# A nanobody against a DUF3303 domain-containing protein

The surface covered by this nanobody has two parts, a helical face and an adjoining stretch of β-strand. It belongs to a DUF3303 domain-containing protein from Alphaproteobacteria.

Target sequence: MLFHVTHTHDYQTCMAHREEARNEFNDGFTKAAAANKVQILATYNNRGRHTRIWILEAPDYHAVDKALEPILKFGNYDIMPVSAM

Starting nanobody: QVQLVESGGGLVQAGGSLRLSCAASGSIISINEMGWYRQAPGKQREVVATSGRSRDTYYADSVKGRFTISRDNDKNTVDLQMNNLKPEDTADYYCRALAQLEDYPVLAYWGQGTQVTVSS

Backbone model:
């Protein structure tokens, strides 16, 4: 199944200039995705909106939810099932 | 353009060792993750091991303690040391990189694969 996933965070808590937090966020997600059979197909960033967007392929919602668990502390997430056109 | 080139596959007896290597080349700004996947005949492709930008690693349960992934960020290479090989490790092994090229999002790139055959 394909998913469009959005991460958002508050401008006061932005990780852009905090290397350790940024590495924990990025590597935490890629590691958890591997562990839960979640394929990261594309990653987009909108700095002004403090938003990260992923296009994922995963077996179900539960797999995506588990892949986000290590990074839930960094912001809010919207998990949206999508289909290719 | 990104190219991933695998090497090191072959035929080995059970209990033996192999070392796979993968080099990424092209107009690469950064690589967020490199890893190894495998696909046995009639089965789905599965993750074997991954290494993130800060070298945090993941291993599938079936290979923990036997396989070791290592990444060289200066050379954009990832190696897989495979020890105590078993017949069930027989598969095509694929390198994958999550990489950013200039003016593109981070995308997944795959190598052509290298065959590993473990005979009993």
């Amino acid at each position: 199944m394909l998913f469009h996933v959005t991460h958002t965070h508050d401008y006061q808590t932005c990780m852009a200039h905090r290397e350790e937090a940024r590495n924990e966020f990025n590597d935490g997600f890629t590691k958890a995705a591997a562990a839960n059979k979640v394929q990261i197909l594309a990653t987009y960033n909108n700095r002004g909106r403090h938003t990260r967007i992923w296009i994922l392929e995963a077996p179900d919602y539960h797999a995506v939810d588990k892949a986000l668990e290590p990074i839930l502390k960094f912001g809010n997430y919207d998990i949206m099932p999508v289909s290719a056109m | 353009q990104v190219q991933l080139v695998e090497s090191g596959g072959g035929l080995v007896q059970a209990g033996g060792s192999l070392r796979l290597s993968c080099a990424a080349s092209g107009s690469i700004i950064s690589i967020n993750e490199m890893g190894w996947y495998r696909q046995a005949p009639g089965k789905q492709r599965e993750v074997v091991a991954t290494s993130g930008r800060s070298r945090d690693t993941y291993y599938a349960d079936s290979v923990k303690g036997r396989f070791t992934i290592s990444r060289d960020n200066d050379k954009n290479t990832v190696d897989l040391q495979m020890n105590n090989l078993k017949p069930e490790d027989t598969a095509d092994y694929y390198c994958r990189a999550l990489a950013q090229l200039e003016d593109y999002p981070v995308l997944a790139y795959w190598g052509q694969g290298t065959q590993v055959t473990v005979s009993s």

Residues are numbered sequentially along each chain, without an antibody numbering scheme. The target's helical face presents N23, D27, K31, A34 and A35, mainly to the nanobody's CDR2, while the strand from Q39 to Y44 meets CDR3. All mutations are in the nanobody, and each candidate is built on and compared with the current lead. Every structure and effect described here is computed, and none is measured.

## L107V

L107V is predicted to destabilize the complex. In the starting design, L107 of CDR3 rests against target A42. Valine is shorter and may not reach so small a partner, but the candidate has no reliable pose in which to check this. The starting design remains the lead.

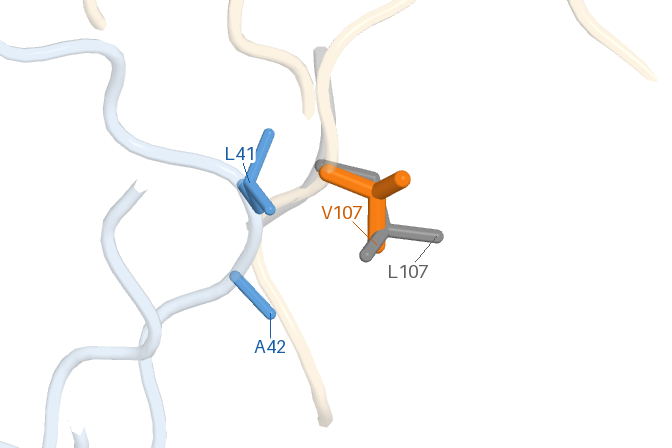
L107V beside target L41 and A42, with the old side chain in gray, the new one in orange and target residues in blue. In every panel, a dashed line is a polar contact in that particular model; a bond that most other predictions lack is treated as absent in the text.

## S54A/D56A/V106G

With S54A/D56A/V106G, predicted binding is improved. In CDR2, A54 gives up the serine's side-chain hydrogen bond to target D27 but keeps its backbone bond and its packing against target N23. D56A trades a salt bridge with target K31 for packing and a backbone bond to D27, which the backbone of nanobody R55 now also engages. Removing a carboxylate near D27 may help the loop settle around it.

In CDR3, G106 retains the main-chain bond to target T43, A108 gains one to target L41, and R96 shifts from target Q39 to the backbone of I40. No single mutation can be credited, and all three enter the current lead.

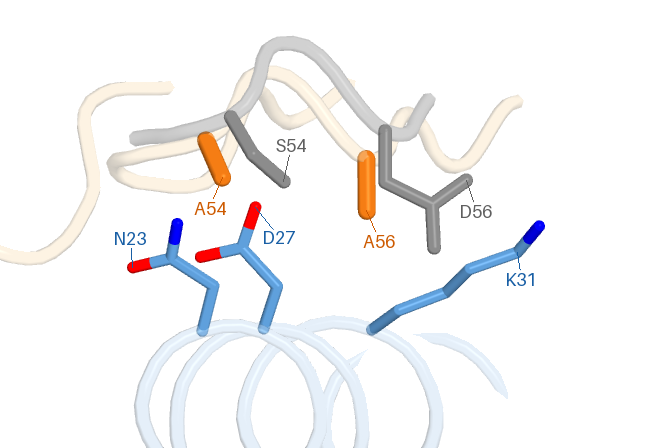
S54A and D56A with target N23, D27 and K31.

## A54V/A56Y/A108F

Predicted affinity is much lower for A54V/A56Y/A108F. Nanobody A54 and A56 hold their backbones against target D27, and A108 pairs with target L41. Larger side chains could obstruct these close approaches, although the modelled pose is too uncertain to locate a clash.

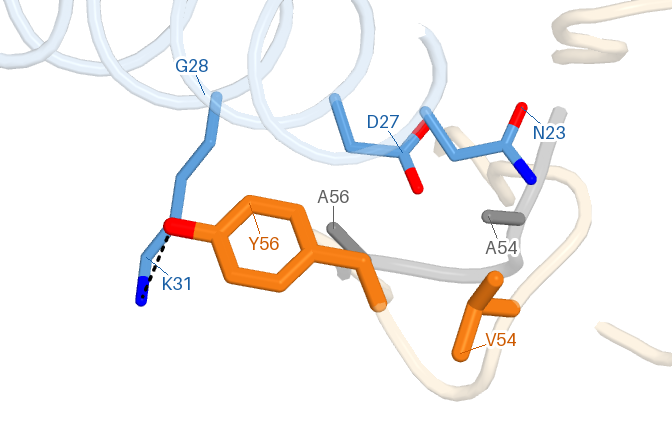
A54V and A56Y with target N23, D27, G28 and K31.

## R55W

R55W alone sharply reduces predicted binding and leaves no dependable pose. Nanobody R55 bonds to target D27 through its backbone, which tryptophan could in principle also do. The side chain therefore seems to matter, perhaps because a flexible, positive group suits the vicinity of an aspartate better than a rigid ring.

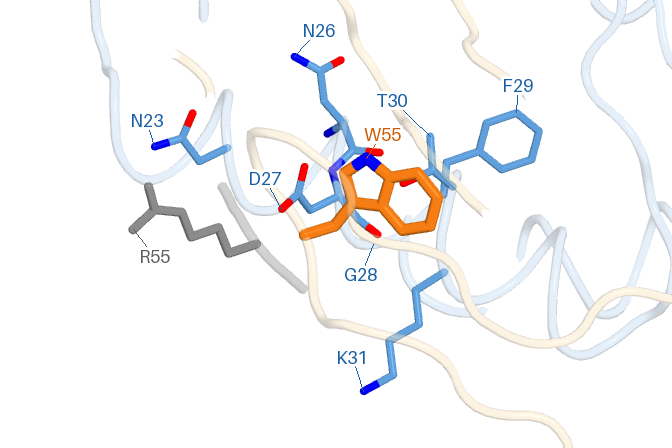
R55W laid onto the lead's pose, with target N23 and N26 through K31.

## A56H/L98A/A108T

A56H/L98A/A108T is predicted to destabilize the complex severely. It enlarges the alanines facing target D27 and L41 and shortens the CDR3 leucine that covers target I40. Crowding and lost hydrophobic contact are both plausible, and no clear binding mode emerges to distinguish them.

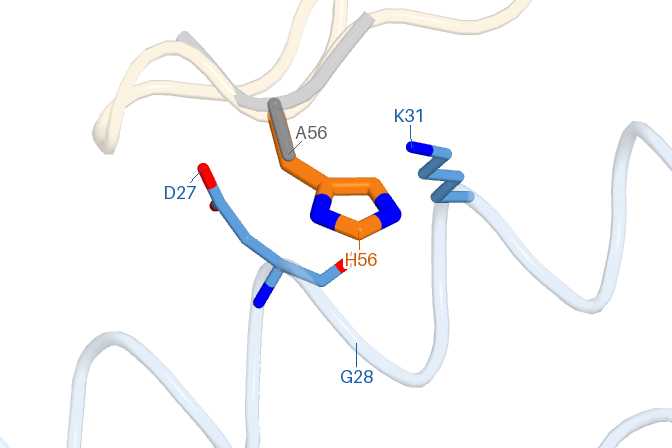
A56H laid onto the lead's pose, with target D27, G28 and K31.

## G106M

Predicted affinity decreases with G106M. Methionine keeps the main-chain hydrogen bond to target T43 and adds no contact, so the contacts do not explain the loss. Glycine may allow a CDR3 conformation that is less comfortable with a side chain.

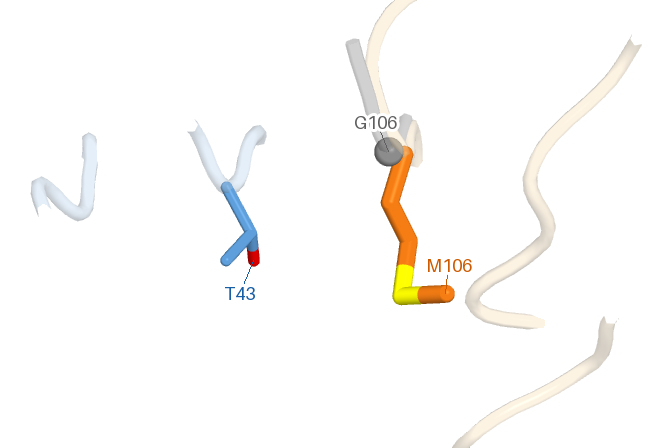
G106M beside target T43.

## T50I/R53S/L107V

For T50I/R53S/L107V, predicted binding is reduced. In CDR2, I50 only grazes target T30 and A34, and S53 lacks the arginine's backbone bond to target D27. In CDR3, V107 merely brushes target L41 and A42, consistent with valine being too short here. Nanobody A56 gains packing against target K31, but T57 loses its bond to that lysine and E33 its packing on target T30.

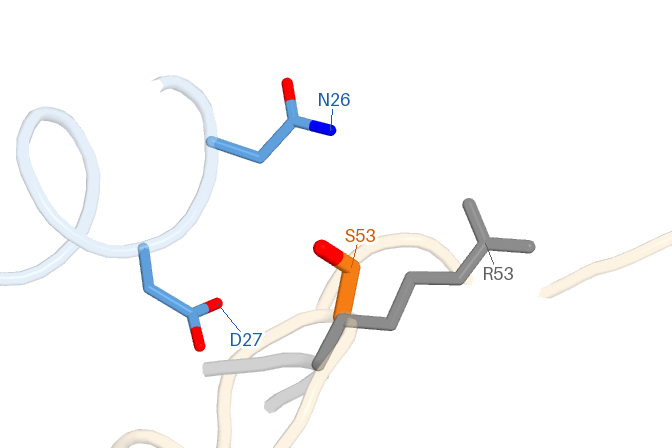
R53S beside target N26 and D27.

## G106D

G106D lowers predicted affinity. The aspartate preserves the main-chain bond to target T43 and even packs against that residue, so an added contact need not be a gain. As with methionine, the cost may be the loss of glycine's conformational freedom, here perhaps compounded by partly burying a charge.

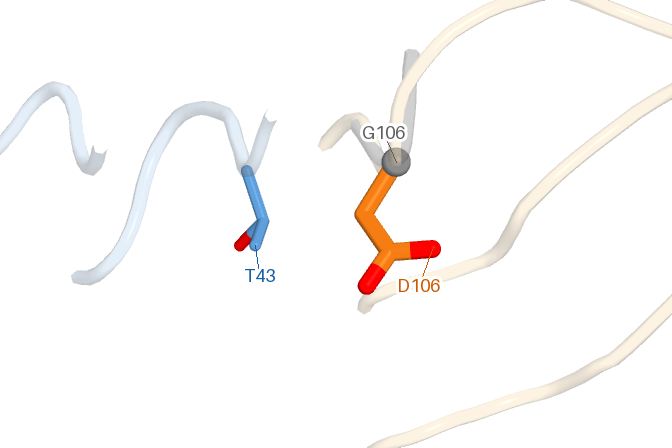
G106D beside target T43.

## R53L/R96N/L98E

Predicted binding falls steeply with R53L/R96N/L98E, and the nanobody cannot be placed with confidence. In the lead, R53 bonds through its backbone to target D27, R96 reaches the backbone of target I40, and L98 covers the I40 side chain. Asparagine may be too short for the arginine's role, and glutamate is a poor partner for isoleucine.

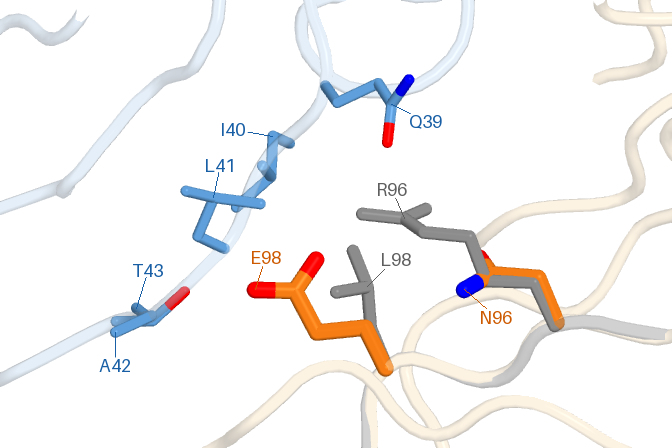
R96N and L98E laid onto the lead's pose, with target Q39 through T43.

## G52R/Y58D/L98R

G52R/Y58D/L98R gives a far lower predicted affinity. Nanobody G52 lies in light contact with target D27 and T30, Y58 covers target A34 and A35, and L98 covers target I40. The mutations put charge against both nonpolar patches and bulk where there was no side chain. Any of these could account for the absence of a trustworthy pose.

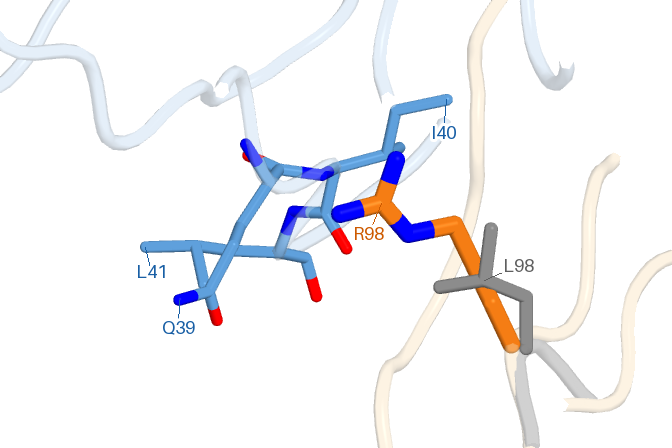
L98R laid onto the lead's pose, with target Q39, I40 and L41.

## E33Y/L98V/G106D

E33Y/L98V/G106D is predicted to destabilize the complex greatly, leaving its geometry unresolved. G106D is already unfavorable alone. The further loss may come from placing a ring where CDR1 residue E33 packs against target T30, from shortening the contact with target I40, or from both.

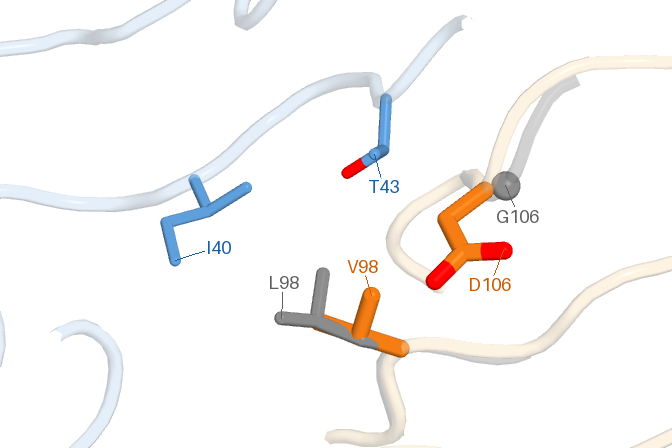
L98V and G106D laid onto the lead's pose, with target I40 and T43.

## G52R/R53P/Y58F

With G52R/R53P/Y58F, predicted affinity decreases markedly and no credible pose remains. Y58F keeps a ring that could cover target A34 and A35, making it the mildest change chemically. Arginine at 52 may crowd the helix, while proline at 53 has no backbone NH to offer target D27.

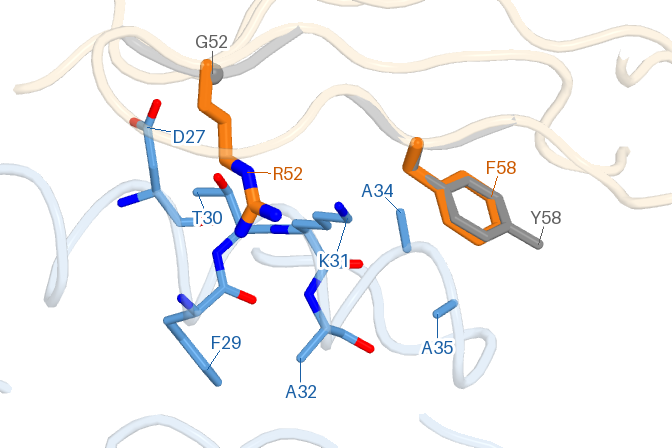
G52R and Y58F laid onto the lead's pose, with target D27, F29 through A32, A34 and A35.

## G52T/P105K/G106N

Predicted binding is greatly reduced by G52T/P105K/G106N. The candidate replaces the CDR3 proline that lies against target Y44, along with the glycines near target D27 and T43. Both residue types shape a backbone in unusual ways, so the loops may be distorted, though the new contacts cannot be assigned reliably.

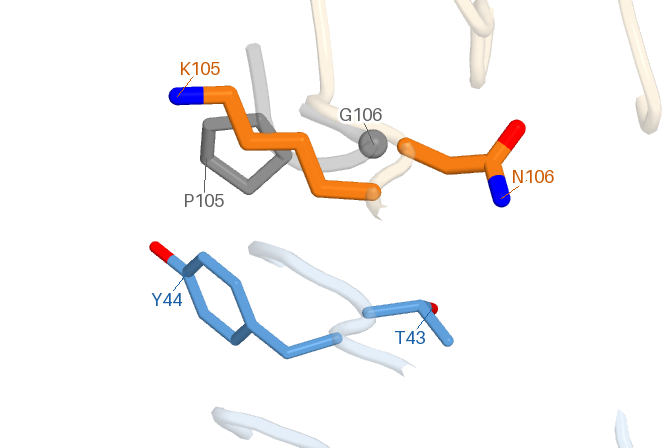
P105K and G106N with target T43 and Y44.

## Y104G

Y104G is predicted to stabilize the complex. Neither tyrosine nor glycine at this CDR3 position makes a lasting contact with the target, so the effect appears indirect. Added flexibility may help the neighboring P105 and G106 lie along the target strand. The mutation joins the current lead.

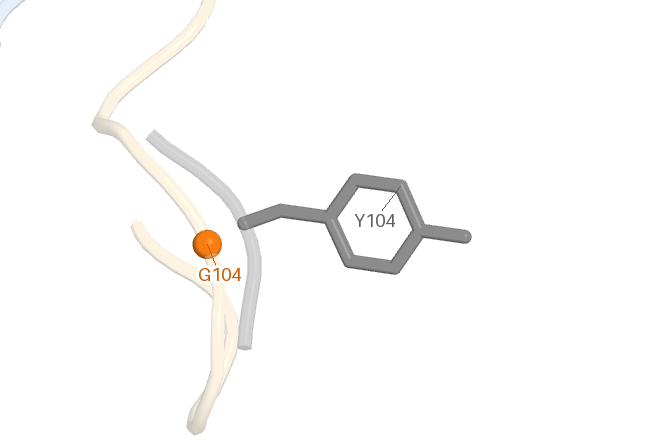
Y104G, with no target residue close enough to be drawn.

## I29F/N32L/R53Y

Predicted affinity increases with I29F/N32L/R53Y. In the nanobody's CDR1, position 29 still has no persistent target contact, while L32 keeps the asparagine's light contacts with target N26, D27 and T30 and now also brushes T43. In CDR2, Y53 preserves the backbone bond to D27, and T50 now packs against target A34. A slightly snugger fit may explain the gain, but the contributions cannot be separated. All three mutations are carried forward.

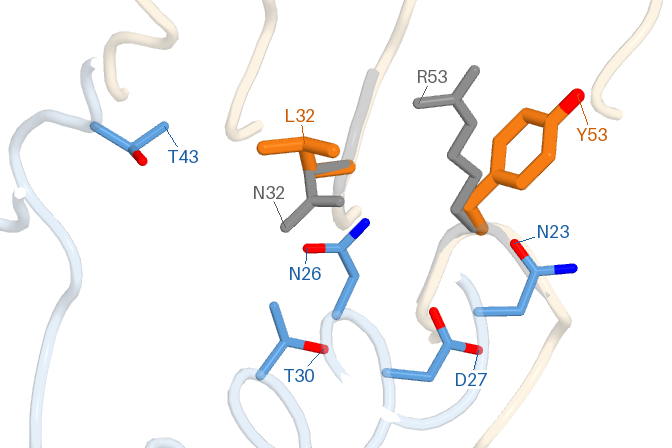
N32L and R53Y with target N23, N26, D27, T30 and T43.

## G52Y/A56K/G106V

G52Y/A56K/G106V yields much weaker predicted binding, with no convincing pose. It adds bulk at two small CDR2 residues beside target D27 and restores the original valine opposite target T43. Lysine could in principle pair with D27, but it may lack room or be repelled by target K31.

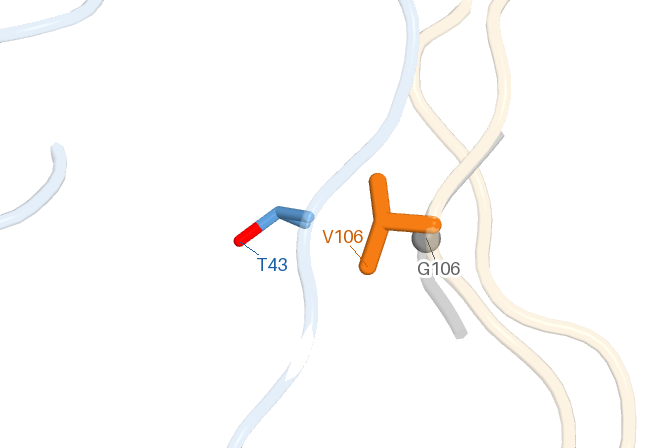
G106V laid onto the lead's pose, beside target T43.

## E33R/T57I/L98S

Predicted affinity drops substantially for E33R/T57I/L98S. E33R reverses a charge beside target T30, T57I alters the residue whose backbone bonds to target K31, and L98S removes the hydrophobic cover of target I40. With the pose undefined, the cause remains uncertain.

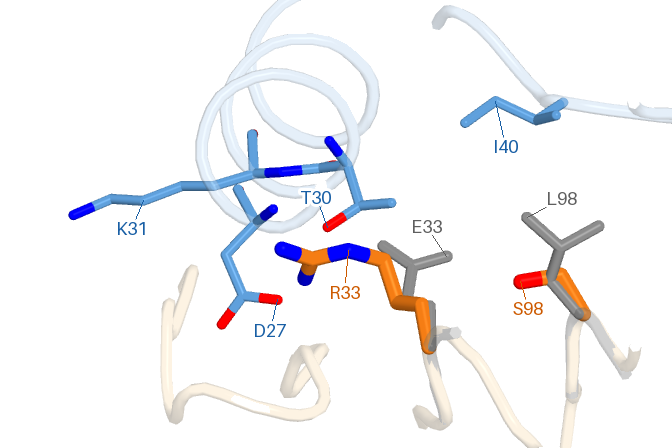
E33R and L98S laid onto the lead's pose, with target D27, T30, K31 and I40.

## The final design

The best design carries I29F/N32L/R53Y/S54A/D56A/Y104G/V106G. Its predicted binding is far better than that of the starting nanobody, and its interface is modelled with moderate confidence.

Final nanobody: QVQLVESGGGLVQAGGSLRLSCAASGSIFSILEMGWYRQAPGKQREVVATSGYARATYYADSVKGRFTISRDNDKNTVDLQMNNLKPEDTADYYCRALAQLEDGPGLAYWGQGTQVTVSS

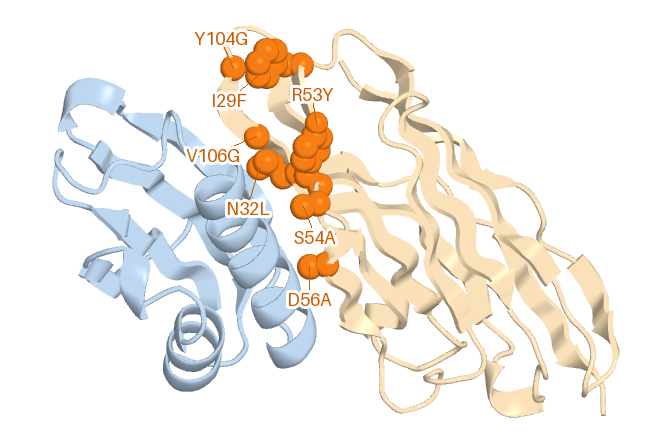
The final complex, with the target in pale blue, the nanobody in pale orange and side chains that differ from the start as orange spheres.

## What the target asks of a binder

On the helical face, the predictions favor a CDR2 that surrounds target D27 with backbone hydrogen bonds from positions 53 to 56 and reaches target K31 through the backbone of T57. Glycine at 52, alanine at 54 and 56, and arginine at 55 suit this arrangement, while position 53 accepts arginine or tyrosine. The starting salt bridge to K31 is dispensable. Nanobody E33 packs against target T30, and T50 and Y58 cover the small nonpolar patch at target A34 and A35.

Along the strand, they favor main-chain pairing of nanobody G106 and A108 with target T43 and L41. Around this pairing, R96 bonds to the backbone of target I40, and L98, L107 and P105 supply nonpolar contact with target I40, A42 and Y44, respectively. Glycine is also preferred to tyrosine at 104, outside the contact surface.

The clearest changes to avoid, each tested alone, are tryptophan at 55, methionine or aspartate at 106, and valine at 107. Enlarging positions 52, 54, 56 or 108, or replacing L98, also accompanies large predicted losses, although that evidence comes only from combined mutations.